Interviewer: Which surface of the target does this binder cover?

Designer: The target is a bacterial DUF1844 domain-containing protein, and the 82-residue minibinder lies across its helices, reaching a proline-bearing loop and a short strand. All structures and binding outcomes here are computed predictions, not measurements.

Interviewer: The target sequence is: MNDQEKNCECPEGRVKNRDGKCVMPAVSFISLILSLNTTALFHLGALPHPETGQKSMDLELVRNSIDTLVMLEEKTKGNLEKDEQELMDRVLYELKMRFIKAKDGRSQE

The starting binder is: SRRAEEALRALVVGNLGLEIRQFERAGREGAAAVYRRVLEEFEADLSPEVRRRLREIFDKHRDSSDPTAEIRDALRFLRSLD

Modelled complex:
Amino acid sequence: MNDQEKNCECPEGRVKNRDGKCVMPAVSFISLILSLNTTALFHLGALPHPETGQKSMDLELVRNSIDTLVMLEEKTKGNLEKDEQELMDRVLYELKMRFIKAKDGRSQE
Amino acid sequence: SRRAEEALRALVVGNLGLEIRQFERAGREGAAAVYRRVLEEFEADLSPEVRRRLREIFDKHRDSSDPTAEIRDALRFLRSLD
């Protein structure tokens, strides 16, 4: 779909720096948690696909994102900064609640 | 409680704002536009005070390439909603 003239768009995952060059964004534990959250919300049908605007649901992939976050929480136990732990707690709480609602009869957000 | 439910919605709004900024910086304006419409829908369910505060936090950090400080501000605010 994209044409060959990509002066306004970077390859997947990259962003333009001040020089207009496409680079990978900085990595942090915060950004990892947010990425997993976004993926889970998409598979919950809470967010549309950013290219097509279409929503879908795949509860197995939601469970996978939640399980990934739980595994990360265990592996980092006692080693997270306060704000990292708080973000993790809020994201897990939200995703688990949405997952239960989706399994039990569908609530649309 | 209603305060807890609003805090959950506010987290989604904050996350969407960060995603939109990343799409804009990647030059993916079509994707940004899709998510702006979603953001408007979620924001409509927030009280005007919460909506205003989240936009202030988003604007304060609009030039940052690292969401850490923005998320810390958002978490501080969300604690006041619990």

What happens with binder Asp66 to Asn?

Designer: Predicted binding is much weaker. Asp66 sits in a loop with no stable target contact, yet the variant cannot be placed reliably on the target. The lost charge may matter, but the contacts offer no explanation.

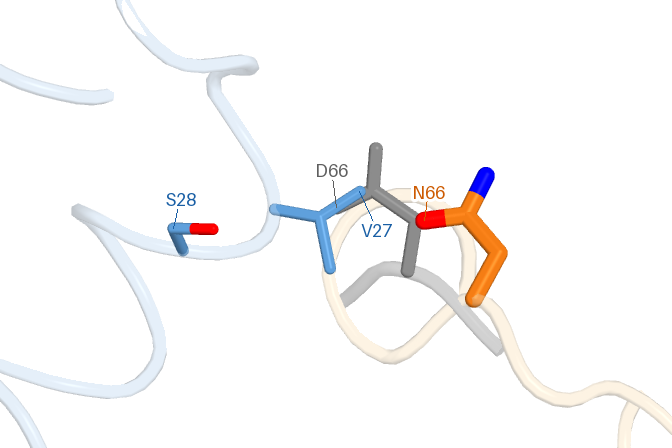
Binder Asp66 to Asn, with the old side chain gray, the new one orange, and target Val27 and Ser28 blue. Only one of the repeated predictions is pictured each time, with dashes for its possible hydrogen bonds; only those that persist from model to model count as bonds in the text.

Interviewer: And Gly27 to Asp?

Designer: The calculation strongly disfavors it. This loop glycine only grazes target Glu9, and the variant has no dependable binding mode. Aspartate may repel that glutamate or strain a turn that suits glycine.

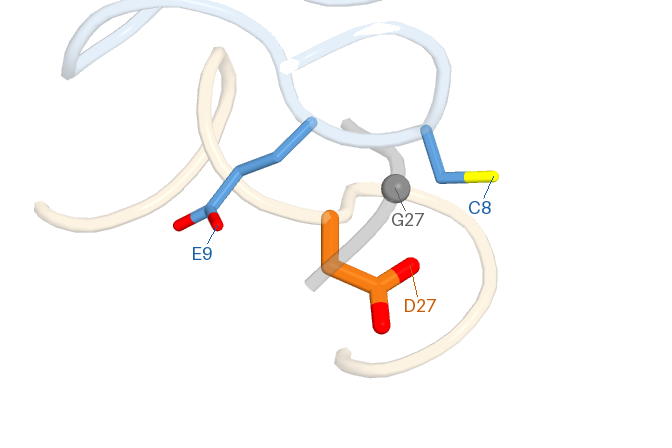
Gly27 to Asp, overlaid on the earlier pose, with target Cys8 and Glu9.

Interviewer: What about Leu75 to Lys?

Designer: Predicted affinity falls sharply. Leu75, on helix 4, rests against target Asp83, Glu86 and Leu87; with lysine, the binder's placement becomes uncertain. Despite the nearby acids, this spot probably needs a nonpolar side chain against the target leucine.

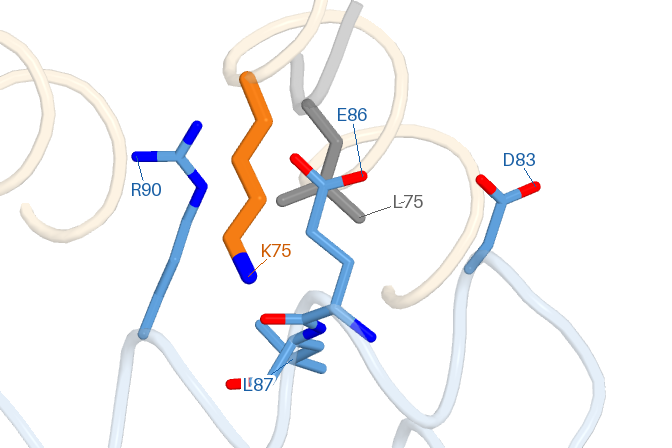
Leu75 to Lys, overlaid on the earlier pose, with target Asp83, Glu86, Leu87 and Arg90.

Interviewer: How does Glu29 to Leu fare?

Designer: It outperforms the starting design in silico and is carried forward. Neither side chain at this helix 2 position holds a target contact, so the effect is presumably indirect. Elsewhere, binder Gln22 now meets target Val15, while binder Tyr35 loses its hydrogen bond to the backbone of target Pro48.

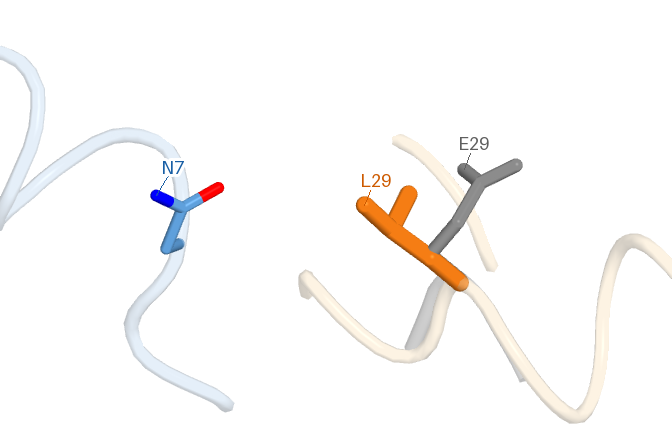
Glu29 to Leu, with target Asn7.

Interviewer: What does Tyr35 to Phe do?

Designer: It is predicted to diminish binding greatly. Tyr35, on helix 2, lies against target Pro48 and Pro50, and removing its hydroxyl leaves no convincing docked arrangement. A polar group on the ring may matter, although the hydrogen bond to the target is already absent in the best design so far.

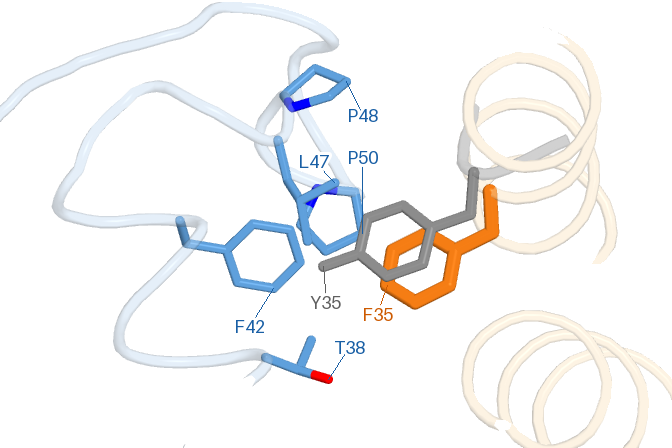
Tyr35 to Phe, with target Thr38, Phe42, Leu47, Pro48 and Pro50.

Interviewer: And Leu78 to Gln?

Designer: Predicted binding is weaker. Leu78, on helix 4, leans on target Arg90, which glutamine hardly reaches. Leucine likely suits the hydrocarbon stretch of arginine better, and a new backbone hydrogen bond between binder Asp63 and target Arg18 does not compensate.

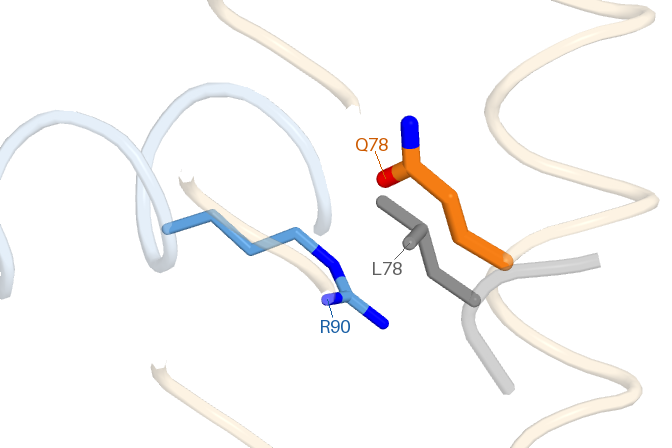
Leu78 to Gln, with target Arg90.

Interviewer: What comes of Ile71 to Val?

Designer: Predicted affinity rises, and the replacement stays. On helix 4, valine keeps isoleucine's contacts with target Ile30 and Leu87 but gives up Leu34, while binder Leu11 gains target Val91. Trimming one carbon may let the helices settle together more comfortably.

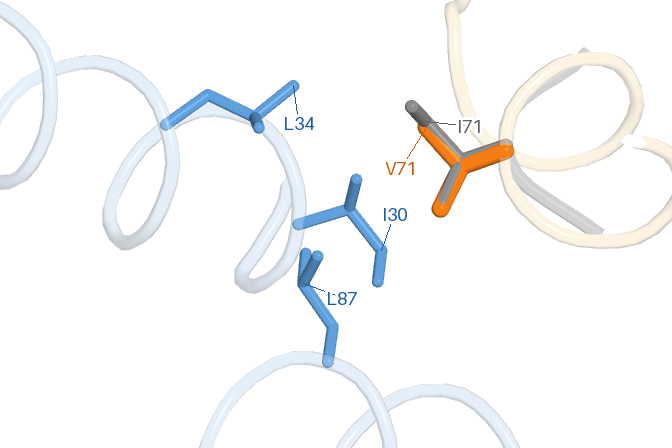
Ile71 to Val, with target Ile30, Leu34 and Leu87.

Interviewer: How about Leu8 to Gly?

Designer: The calculation favors it, making this the best design so far. Leu8, on helix 1, presses against target Tyr93 and Glu94, whereas glycine just brushes Glu94. Binder Val34 also picks up target Pro50. Glycine usually costs helix stability, so relief of crowding may outweigh that cost here.

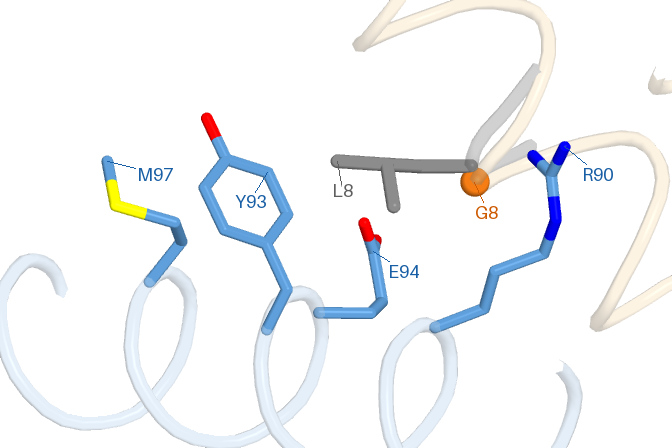
Leu8 to Gly, with target Arg90, Tyr93, Glu94 and Met97.

Interviewer: What happens with Arg25 to Leu?

Designer: Predicted binding is essentially unchanged, so arginine stays. Both residues, on helix 1, contact target Val15 and form a main-chain hydrogen bond with target Lys16, which needs no particular side chain. Binder Tyr35 regains its bond to target Pro48 without evident benefit.

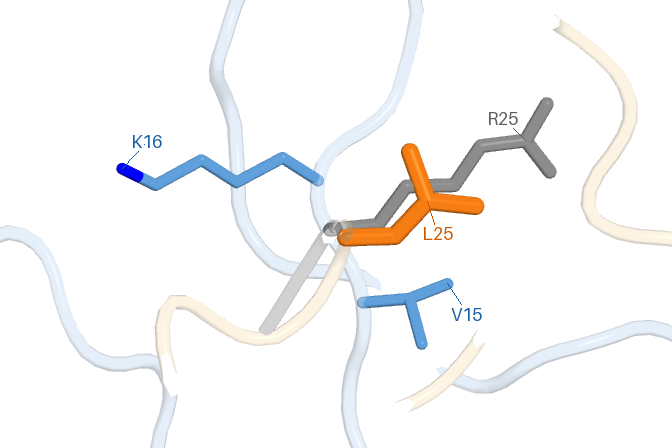
Arg25 to Leu, with target Val15 and Lys16.

Interviewer: And its neighbor, Ala26 to Tyr?

Designer: That variant underperforms in silico. Tyrosine still touches target Val15 but loses alanine's main-chain hydrogen bond with target Cys10. Binder Arg25 also loses its bond to target Lys16, and binder Arg28 its contact with target Glu9. The bulky ring probably pushes the two backbones apart.

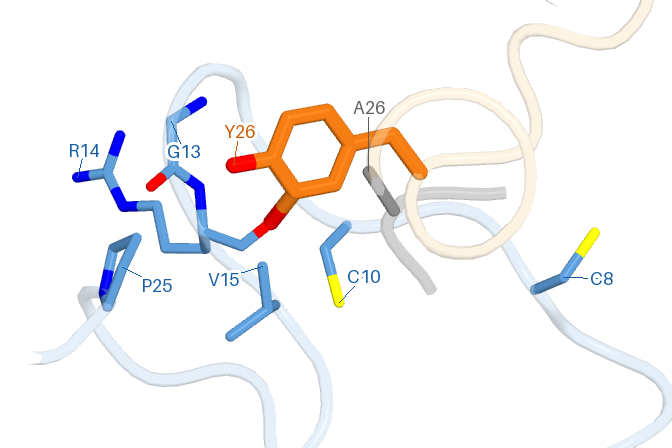
Ala26 to Tyr, with target Cys8, Cys10, Arg14 and Val15.

Interviewer: What does Gly8 to His do?

Designer: Predicted affinity falls. Where glycine scarcely meets the target, histidine restores the contacts with Tyr93 and Glu94 that leucine had, but binder Val12 loses target Leu41. Both larger residues trail glycine, which suggests that bulk here hinders the fit elsewhere.

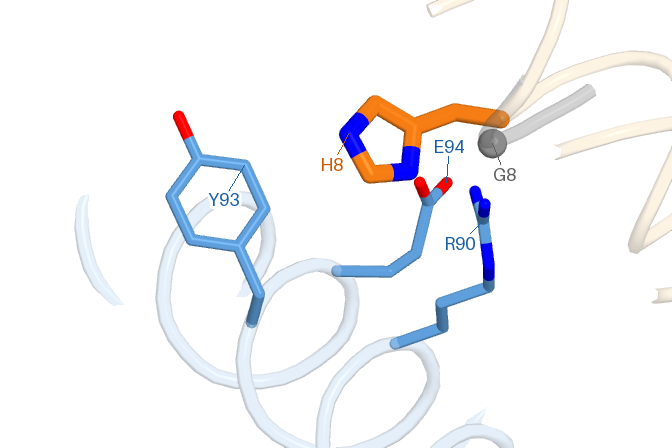
Gly8 to His, with target Arg90, Tyr93 and Glu94.

Interviewer: How does Val34 to Ile fare?

Designer: It performs about the same in silico and is not kept. This helix 2 position retains target Pro48 and trades Pro50 for Gly53. Binder Tyr35 gains contact with target Leu47 and a hydrogen bond to the Pro48 backbone, so the target loop seems to accept either arrangement.

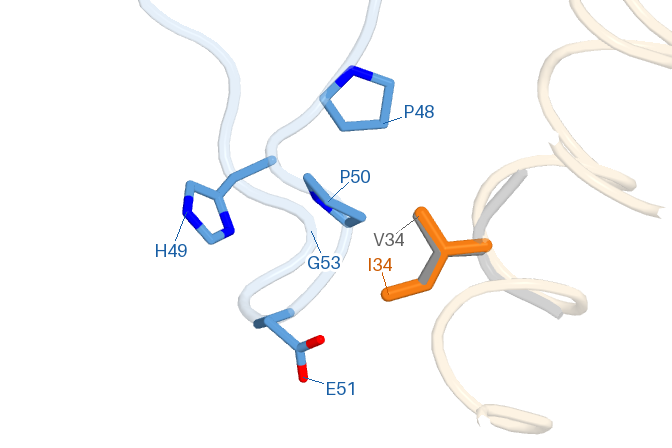
Val34 to Ile, with target Pro48, Pro50 and Gly53.

Interviewer: What about Asn15 to Trp?

Designer: It is disfavored by the calculation. Asn15, on helix 1, touches target Leu34 and hydrogen-bonds to Thr38. Tryptophan keeps both interactions, bonds to the Leu34 backbone and spreads over target Thr38, Leu41 and Leu47. However, binder Val12 trades target Leu41 for Glu94, and target Leu47 loses binder Leu16 while gaining binder Tyr35. The large ring may displace its neighbors from better packing.

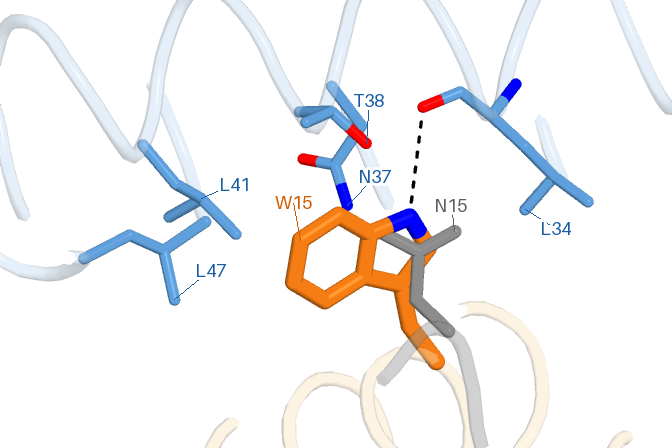
Asn15 to Trp, with target Leu34, Asn37, Thr38, Leu41 and Leu47.

Interviewer: And binder Val38 to Ser?

Designer: This replacement is predicted to boost binding and is carried forward. Valine, on helix 2, sits against target Pro48, while serine only skims Leu47 and Pro48. Binder Val34 gains target Gly53, but binder Asn15 and Glu19 lose their hydrogen bonds to target Thr38, and binder Tyr35 loses target Pro48. These changes, mostly losses, do not explain the improvement.

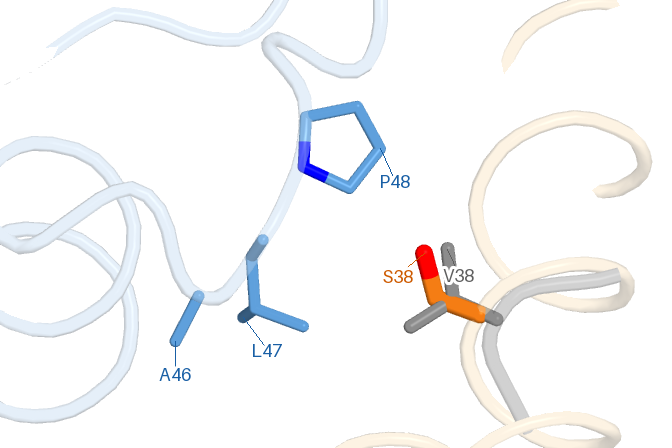
Val38 to Ser, with target Ala46, Leu47 and Pro48.

Interviewer: What comes of Tyr35 to Trp?

Designer: Predicted affinity holds roughly level, so tyrosine remains. Tyrosine now contacts only target Pro50; tryptophan adds Thr38, Leu47 and Pro48, plus a hydrogen bond to the Pro48 backbone. Possibly offsetting this, binder Glu19 loses target Thr38 and binder Val34 loses target Pro50. Unlike phenylalanine, both tolerated rings carry a hydrogen-bond donor.

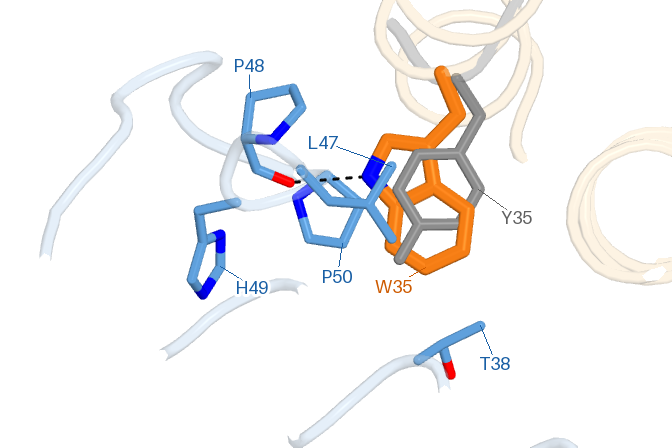
Tyr35 to Trp, with target Thr38, Leu47, Pro48 and Pro50.

Interviewer: What does Arg25 to Leu do with binder Ser38 in place?

Designer: Predicted binding is now weaker. The contact with target Val15 and main-chain bond with Lys16 persist, and binder Arg28 and Arg72 even gain salt bridges with target Glu9 and Glu81, respectively. The contacts leave the drop unexplained, but a replacement that is neutral in one design can evidently be costly in another.

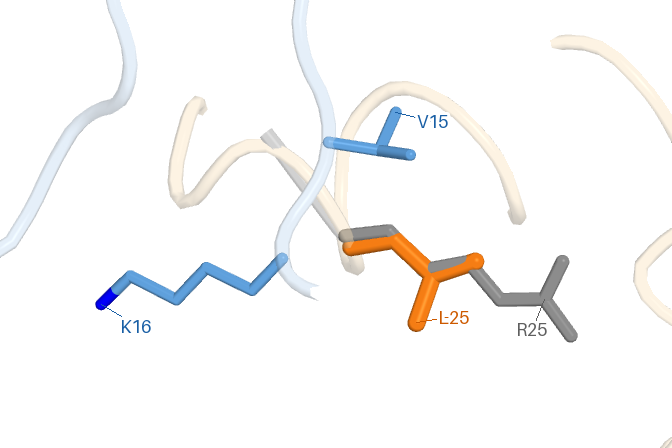
Arg25 to Leu, with target Val15 and Lys16.

Interviewer: Which design is best overall?

Designer: The one combining Glu29 to Leu, Ile71 to Val, Leu8 to Gly and Val38 to Ser. Its predicted binding is much stronger than the starting design's, and its interface is modelled with confidence.

Its sequence is: SRRAEEAGRALVVGNLGLEIRQFERAGRLGAAAVYRRSLEEFEADLSPEVRRRLREIFDKHRDSSDPTAEVRDALRFLRSLD

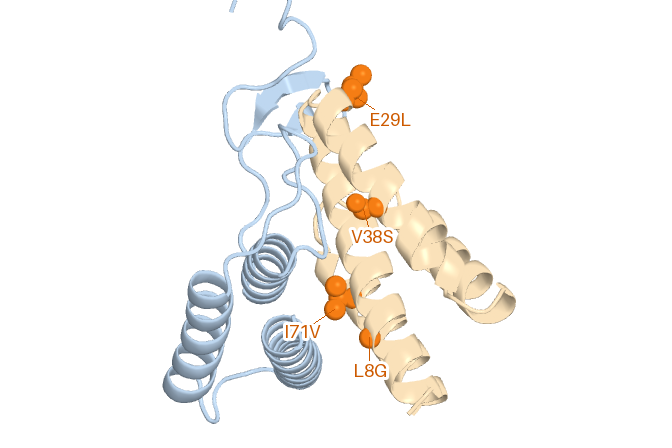
The final complex, with the target pale blue, the binder pale orange, and side chains that differ from the start as orange spheres.

Interviewer: So what does this target want from a binder?

Designer: The predictions favor nonpolar side chains against the target helices: binder Val71 on Ile30 and Leu87, binder Leu75 on Leu87, and binder Leu78 on Arg90. Binder Leu11, Val12 and Leu16 extend that packing, and binder Arg28, Arg72, Arg79 and Asp82 form salt bridges with target Glu51, Asp83, Glu86 and Arg90, respectively, though no variant tests these positions.

At the target's proline-bearing loop, the calculation prefers valine or isoleucine at binder position 34 and tyrosine or tryptophan at 35. Binder Arg25 and a small Ala26 supply main-chain bonds to target Lys16 and Cys10. With little or no target contact, binder Gly27, Leu29 and Asp66 are each favored over the one alternative examined.

The predictions argue against polar replacements at binder positions 75 and 78, phenylalanine at 35, and bulk at 8, 15 and 26. At 8, 38 and 71 they favor the smaller glycine, serine and valine, even though each touches less of the target.